Biochemist: The target is UPF0297 protein E7606_04065 from Eubacteriales: MFTPNGGKTQPFTIVKDKQVETKQILREVYIALSEKGYNPINQIVGYLLSEDPTYITNYKNARALVRHIDRDELLNELVKNYLGVK

The starting antibody Fv, numbered sequentially along each chain, is: VH: EVQLVQSGAEVKKPGSSVKVSCKASGYTITKYGTHWVRQAPGQGLEWIGEIMALFNNEKYNQKFKDRATLTVDKSTSTAYMELSSLRSEDTAVYYCARDFDISGDYGFDVWGQGTLVTVSS VL: DIQMTQSPSSVSASVGDRVTITCKASQSIYDGLAWYQQKPGKSPKLLIYKTGNLASGVPSRFSDSGSGTDFTLTISSLQPEDFATYFCQQNYGAVNTFGGGTKVEIK

The predicted pose of the binder on its target:
Amino acid sequence: MFTPNGGKTQPFTIVKDKQVETKQILREVYIALSEKGYNPINQIVGYLLSEDPTYITNYKNARALVRHIDRDELLNELVKNYLGVK
Amino acid sequence: EVQLVQSGAEVKKPGSSVKVSCKASGYTITKYGTHWVRQAPGQGLEWIGEIMALFNNEKYNQKFKDRATLTVDKSTSTAYMELSSLRSEDTAVYYCARDFDISGDYGFDVWGQGTLVTVSS
Amino acid sequence: DIQMTQSPSSVSASVGDRVTITCKASQSIYDGLAWYQQKPGKSPKLLIYKTGNLASGVPSRFSDSGSGTDFTLTISSLQPEDFATYFCQQNYGAVNTFGGGTKVEIK
């Protein structure tokens, strides 16, 4: 079972490399927040606006997953997708 | 300094509603979830629900979902819990509390003093 | 809902005693457990959160252990101010639930 530096053992243990795309991480974070009973979009937006990772639950290790996201790159991608540009 | 101050005790008739207030001071109420917990006389603790005021995100114990309403007035930093269709088994001390983890994963580090609601005919 | 079974319901102990309280969850809650102390007429006070994390200002004689379904709170050397009722709480699931409580009484 693979464990990242300073982190807990991750439940999905994969993966011979860490090319988990930001979109895939956000899907898993969304599912964890939804299963914990929160509105996932509100919590993700709260995180993006504040940089406070406690907006993201520890349930299913989602808080650790979200730390692998480059927030600047995510915001860039969201703006590009919203505007329909590349 | 950080505190939650609740409204005073209430006596209610069966079938009526009660609205308990919980004023936060010393912190930004929209940064944390506000939880509501009750304790019947001589009994344990029962979680009613949570409200996260930034987006009015509400989460309820299913037992109370049809009768409880949680709200926050951001301008006064005051949370409210309204419980309708009261019955005698709703007699309890009602607490508001703050989880210091925004997503409710840690524990309730600040509690209000409690509000006794007595339901009797 | 995740049920929390707390035992014993009461314990009679003397100052200096080691006291152990247990909570069992009806399904795995991993480390999603908190412990509270409540004195008569007072609000609960957080002691330990996310299993193993002592809340600010809580004396080191309080500790807990466990993961999954079986958890314990230990008071290593009971002090006069520790006579109170103790509750566990799981916050892993969507609905928070509490144990039934353990009253620690002076012998």

Structural biologist: Every structure and outcome here is computed, and none is confirmed by experiment.

Biochemist: Can you tell me whether heavy Ile102→Phe improves affinity?

Structural biologist: No, predicted affinity drops. In CDR-H3, the isoleucine rests against target Asp52, Thr54 and Tyr55. The larger ring may fit poorly in these surroundings, but the variant has no reliable pose to show why.

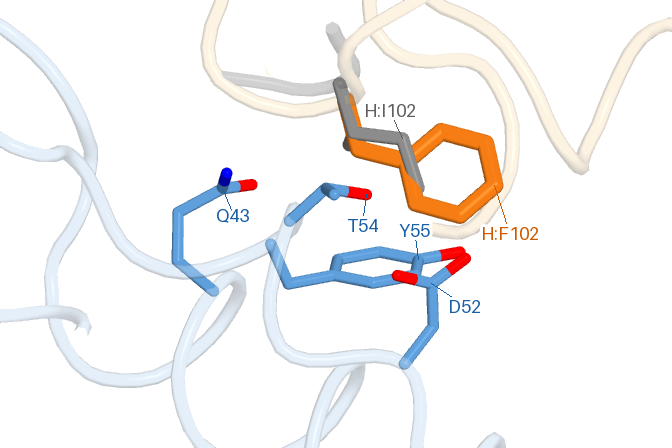
Heavy Ile102→Phe near target Gln43, Asp52, Thr54 and Tyr55, with the old side chain gray, the new one orange and target residues blue. Each close-up shows one of several predicted models, with close polar atoms joined by dashes; the text goes by what most predictions agree on, which may be fewer bonds.

Biochemist: Does light Asn91→Ser improve recognition of the target?

Structural biologist: No, modelled recognition worsens. This CDR-L3 asparagine hydrogen-bonds to target Lys36 through its backbone. Serine has the same backbone, so that contact doesn't explain the loss, and the variant's placement is uncertain.

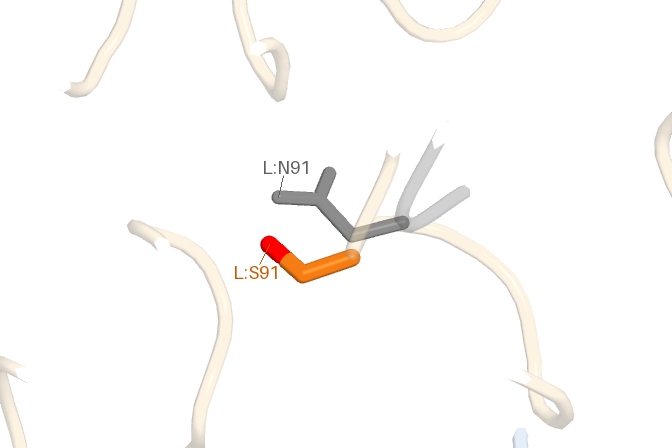
Light Asn91→Ser, with no target residue close enough to draw.

Biochemist: Would heavy Met52→Arg, Asp101→Asn and Gly104→Gln strengthen the grip?

Structural biologist: No, they weaken the predicted grip. Heavy Met52 in CDR-H2 lies against target Gln43. In CDR-H3, Asp101 forms a salt bridge with target Arg63, and Gly104 grazes target Lys36 and Tyr38. Neutral asparagine cannot keep that bridge, but with three mutations and no dependable pose, I can't assign blame.

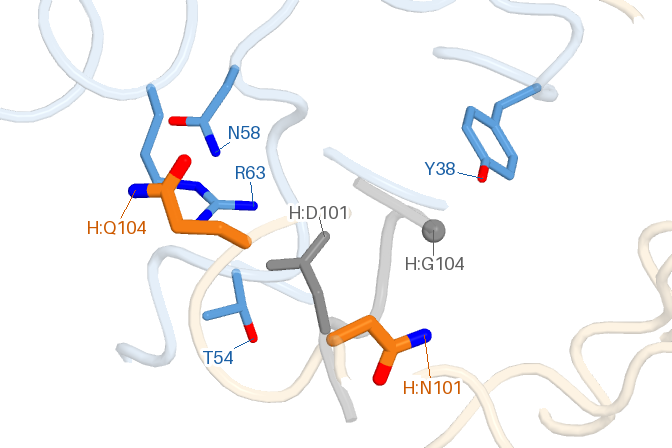
Heavy Gly104→Gln and Asp101→Asn laid onto the earlier pose, with target Tyr38, Thr54, Asn58 and Arg63.

Biochemist: Is the variant with heavy Phe55→Tyr, Ser103→Gly and Gly104→Asn an improvement over the running best?

Structural biologist: No, it's a predicted step backward, with no clear binding mode. Heavy Phe55 in CDR-H2 touches target Asn42, while heavy Ser103 hydrogen-bonds to target Gln43 and the backbone from Thr54 to Thr57. Losing the serine hydroxyl could matter, though this variant doesn't isolate it.

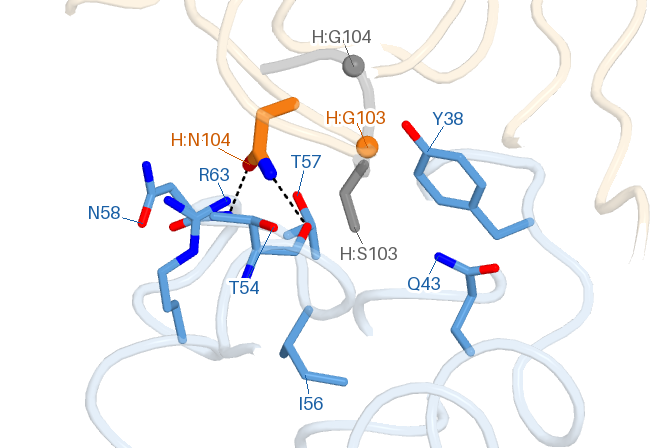
Heavy Ser103→Gly and Gly104→Asn, with target residues including Tyr38, Gln43, Thr54 and Thr57.

Biochemist: Is heavy Phe55→Trp tolerated without loss of affinity?

Structural biologist: Yes, predicted affinity is about unchanged. The larger ring keeps target Asn42 and reaches Val45 and Gly46, and the tryptophan's backbone bonds to that same asparagine. Meanwhile, heavy Ser103 loses its bond to the backbone of target Ile56, perhaps offsetting the gain. The starting design remains the running best.

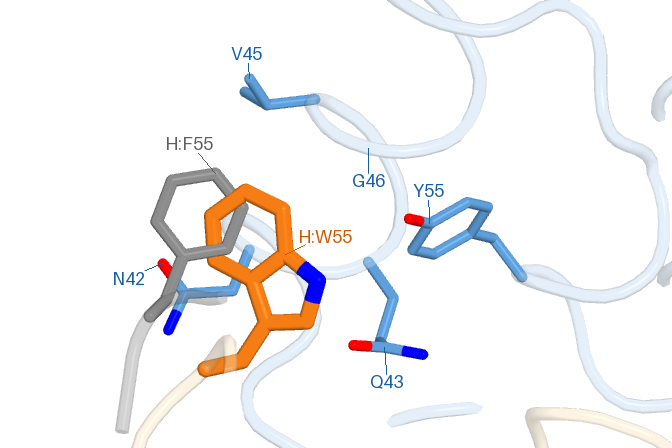
Heavy Phe55→Trp, with target Asn42, Gln43, Val45, Gly46 and Tyr55.

Biochemist: Do heavy Met52→Leu, Phe55→Trp and Ile102→Phe together improve affinity?

Structural biologist: Yes, predicted affinity improves greatly, and all three carry forward. The leucine meets target Tyr38 where methionine met Gln43, and the tryptophan covers target Asn42, Gln43 and Tyr55. The phenylalanine also leans on target Tyr55, while its backbone bonds to target Gln43 and Thr54. Elsewhere, heavy Ser103 gains a bond to target Arg63, and light Tyr92 gains one to the backbone of target Lys60.

Alone, the phenylalanine hurts and the tryptophan is neutral, so the three may fit cooperatively around the target's tyrosines. The leucine is never tried alone, so its share is unknown.

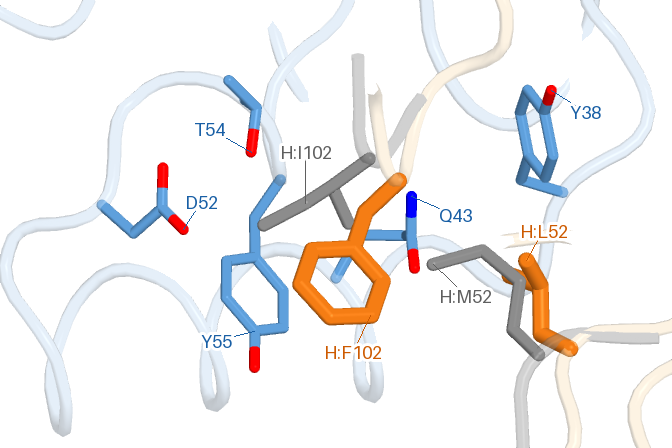
Heavy Ile102→Phe and Met52→Leu, with target Tyr38, Gln43, Asp52, Thr54 and Tyr55.

Biochemist: Do heavy Phe102→Thr and Ser103→Gly, with light Ala94→Gly, confer better recognition?

Structural biologist: No, computed recognition worsens sharply, and no trustworthy pose emerges. The mutations remove the ring on target Tyr55, the serine hydroxyl, and a CDR-L3 methyl group against target Lys36. Two new glycines may also loosen the loops.

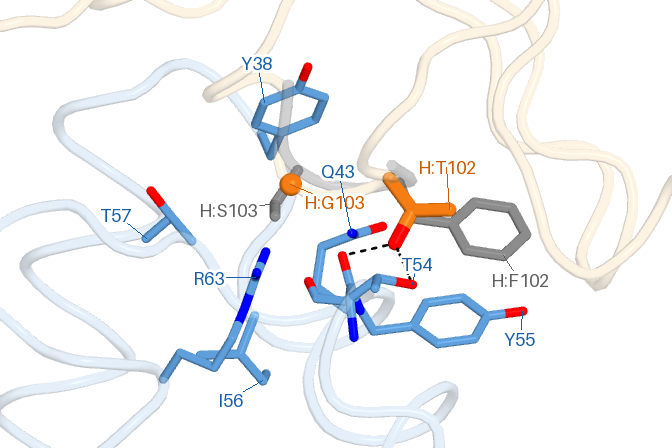
Heavy Ser103→Gly and Phe102→Thr, with target residues including Gln43, Thr54, Tyr55 and Arg63.

Biochemist: Would heavy Trp55→Tyr and Asn57→Ser, with light Asn91→Tyr, tighten the grip?

Structural biologist: No, the expected grip is far weaker. The heavy mutations shrink the ring spanning target Asn42, Gln43 and Tyr55 and shorten a CDR-H2 side chain bonded to target Asn42. The light mutation adds bulk near target Lys36. The variant can't be placed reliably, so the cause stays open.

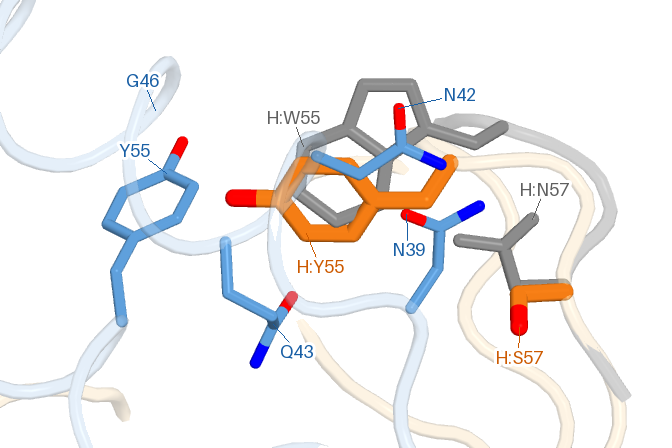
Heavy Trp55→Tyr and Asn57→Ser laid onto the earlier pose, with target Asn39, Asn42, Gln43, Gly46 and Tyr55.

Biochemist: Is light Tyr30→Ser an improvement over the running best?

Structural biologist: Yes, it's a predicted improvement, and it is kept. Neither residue at this CDR-L1 position makes lasting contact with the target. Heavy Asp105 gains a hydrogen bond to target Asn58, so the effect may be indirect, but the contacts don't really explain it.

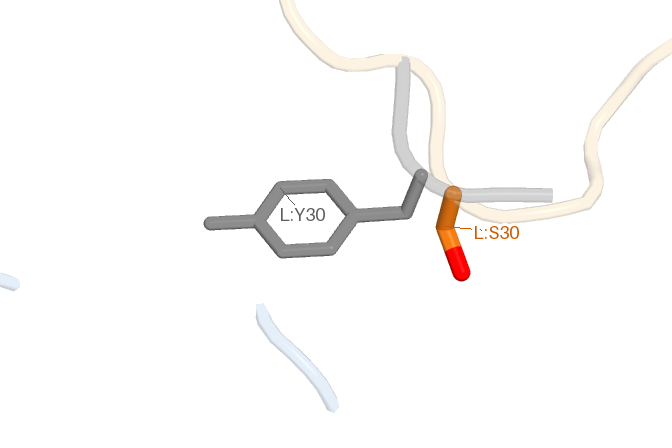
Light Tyr30→Ser, with no target residue near enough to show.

Biochemist: Is heavy Phe102→Asn tolerated?

Structural biologist: No, much of the predicted affinity is lost. Asparagine still touches target Tyr55 and bonds to target Asp52 and Thr54. However, heavy Trp55 leaves target Gln43 and Tyr55, and heavy Leu52 shifts from target Tyr38 to Tyr55. I infer that the phenyl ring helps organize these particular neighbours in a way a small amide cannot.

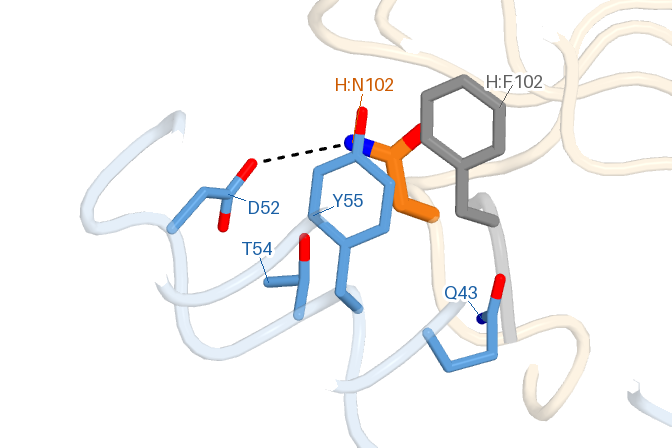
Heavy Phe102→Asn, with target Gln43, Asp52, Thr54 and Tyr55.

Biochemist: Can you tell me whether heavy Ser103→His raises affinity?

Structural biologist: No, modelled affinity drops steeply. Serine bonds to target Lys36, Tyr38, Thr54 and Arg63. Of those bonds, histidine keeps only the one to Tyr38, although it presses against target Gln43 and Tyr55. Heavy Phe102 and Gly104 also lose backbone bonds to the target, suggesting that the ring displaces the loop.

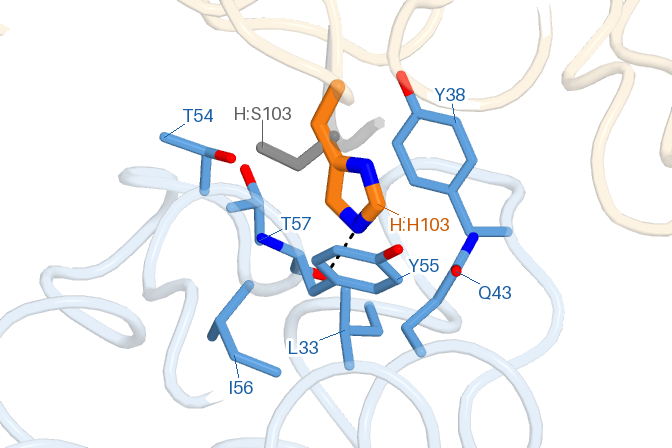
Heavy Ser103→His, with target residues including Tyr38, Gln43, Thr54 and Tyr55.

Biochemist: Do heavy Ser103→Gln and Asp105→Glu, with light Tyr92→Glu, improve recognition?

Structural biologist: No, predicted recognition is far worse. The glutamine loses serine's bond to target Arg63. Heavy Glu105 in CDR-H3 keeps the salt bridge to target Lys36 but drops the one to Arg63. In CDR-L3, light Glu92 gives up the tyrosine's contacts with target Tyr59 and Lys60. Any of these could contribute.

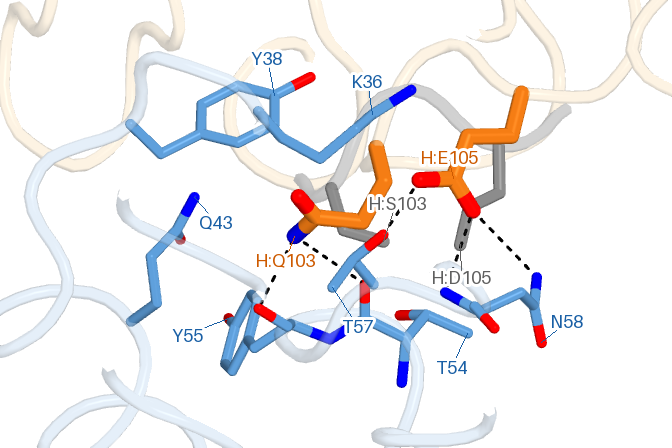
Heavy Ser103→Gln and Asp105→Glu, with target residues including Lys36, Tyr38, Thr57 and Asn58.

Biochemist: Would heavy Ser103→Asp strengthen the grip?

Structural biologist: No, it greatly weakens the computed grip. Aspartate bonds to the backbone of target Thr57 but loses serine's bonds to target Thr54 and Arg63. A carboxylate cannot donate hydrogen bonds to backbone carbonyls as a hydroxyl can, and even this modest increase in size may be too much.

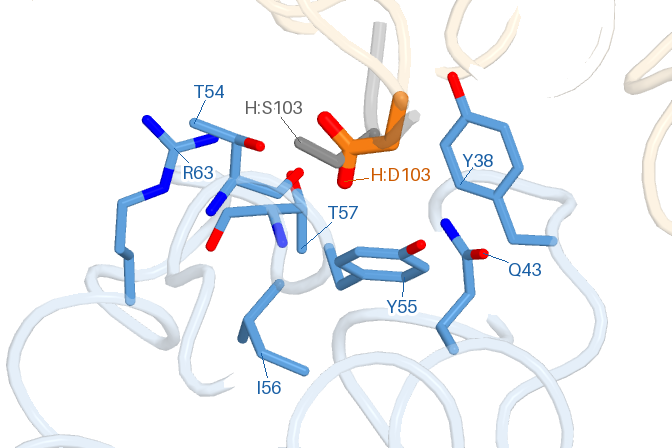
Heavy Ser103→Asp, with target residues including Tyr38, Thr54, Thr57 and Arg63.

Biochemist: Is heavy Tyr106→Asp an improvement over the running best?

Structural biologist: No, it's predicted to be on par, so tyrosine stays. This CDR-H3 ring only brushes target Thr54 and Arg63, and aspartate makes no persistent contact, so there seems little to lose.

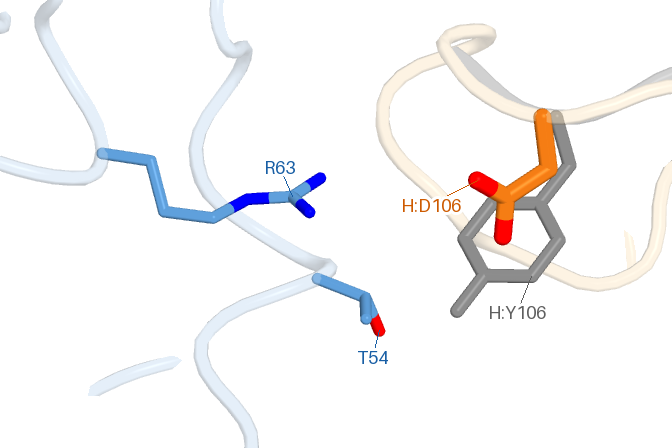
Heavy Tyr106→Asp, with target Thr54 and Arg63.

Biochemist: Is heavy Asp105→Gly tolerated without loss of affinity?

Structural biologist: Yes, and predicted affinity even improves, making this the running best. Aspartate forms salt bridges with target Lys36 and Arg63 and hydrogen bonds with Thr57 and Asn58, whereas glycine hardly reaches the target. However, heavy Phe102 now settles against target Gln43 and Thr54, and heavy Leu54 against target Tyr55. Perhaps closer packing outweighs the salt bridges, which come at the cost of stripping water from charged groups.

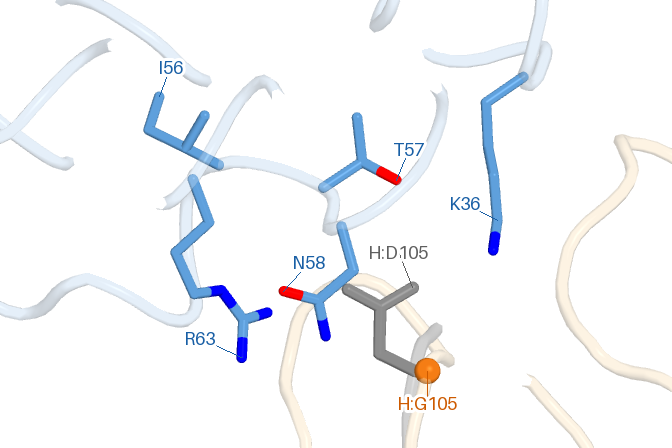
Heavy Asp105→Gly, with target Lys36, Ile56, Thr57, Asn58 and Arg63.

Biochemist: Do heavy Trp55→Tyr and Asp101→Glu, with light Tyr92→Lys, improve affinity?

Structural biologist: No, expected affinity falls a long way, and the pose is unresolved. The mutations shrink the ring on target Asn42, Gln43 and Tyr55, lengthen the acid paired with target Arg63, and replace the ring on target Tyr59 with a positive charge. Their effects can't be separated.

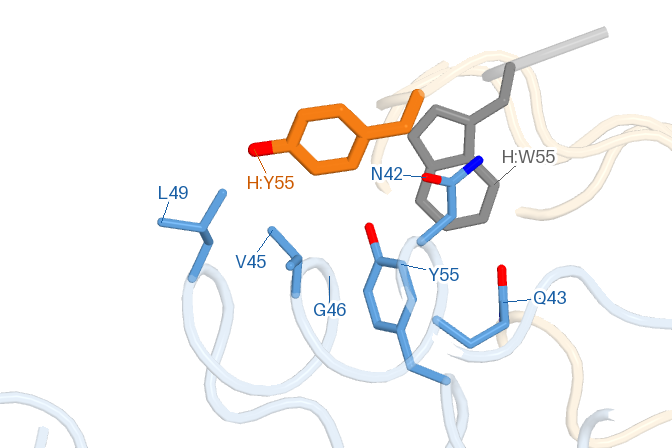
Heavy Trp55→Tyr, with target residues including Asn42, Gln43 and Tyr55.

Biochemist: Does heavy Ser103→Gln alone confer better recognition?

Structural biologist: No, modelled recognition is much worse. Glutamine lies against target Tyr38, Tyr55, Ile56 and Thr57 but loses serine's side-chain bonds to target Gln43 and the Thr54 backbone. Heavy Phe102 also comes away from target Gln43. The longer side chain probably can't reproduce serine's close hydrogen bonding.

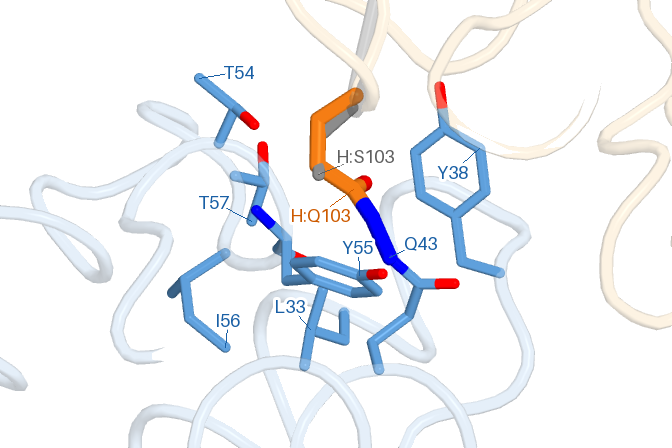
Heavy Ser103→Gln, with target residues including Tyr38, Gln43, Thr54 and Tyr55.

Biochemist: Which design is best overall?

Structural biologist: The one carrying heavy Met52→Leu, Phe55→Trp, Ile102→Phe and Asp105→Gly with light Tyr30→Ser, which is predicted to bind far better than the start: VH: EVQLVQSGAEVKKPGSSVKVSCKASGYTITKYGTHWVRQAPGQGLEWIGEILALWNNEKYNQKFKDRATLTVDKSTSTAYMELSSLRSEDTAVYYCARDFDFSGGYGFDVWGQGTLVTVSS VL: DIQMTQSPSSVSASVGDRVTITCKASQSISDGLAWYQQKPGKSPKLLIYKTGNLASGVPSRFSDSGSGTDFTLTISSLQPEDFATYFCQQNYGAVNTFGGGTKVEIK

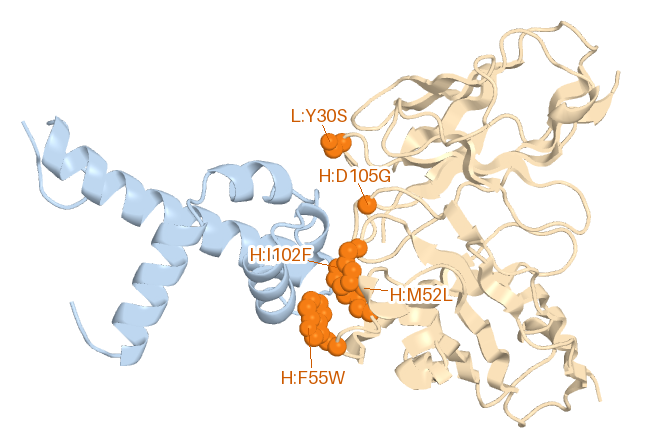
The final complex, with the target pale blue, the binder pale orange and side chains that differ from the start as orange spheres.

Biochemist: What does this target want from a binder?

Structural biologist: The predictions favor hydrophobic and aromatic side chains over target Tyr38, Asn42, Gln43 and Tyr55, supplied by heavy Leu52, Trp55 and Phe102 as a set, with heavy Leu54 alongside. They also favor a small hydrogen-bond donor, serine, at heavy 103, against the target backbone around Thr54.

Around that core, heavy Glu50 bonds to target Tyr38, heavy Lys59 and light Asn91 bond to target Lys36, heavy Asp101 pairs with target Arg63, and light Tyr92 rests on target Tyr59. Of these, only light Asn91 is mutated alone, and serine does worse there. Glycine is preferred to aspartate at heavy 105, despite the lost salt bridges, and serine to tyrosine at light 30.

The predictions argue most strongly against larger or charged residues at heavy 103, and against replacing heavy Phe102 with a small polar residue once its partners are in place.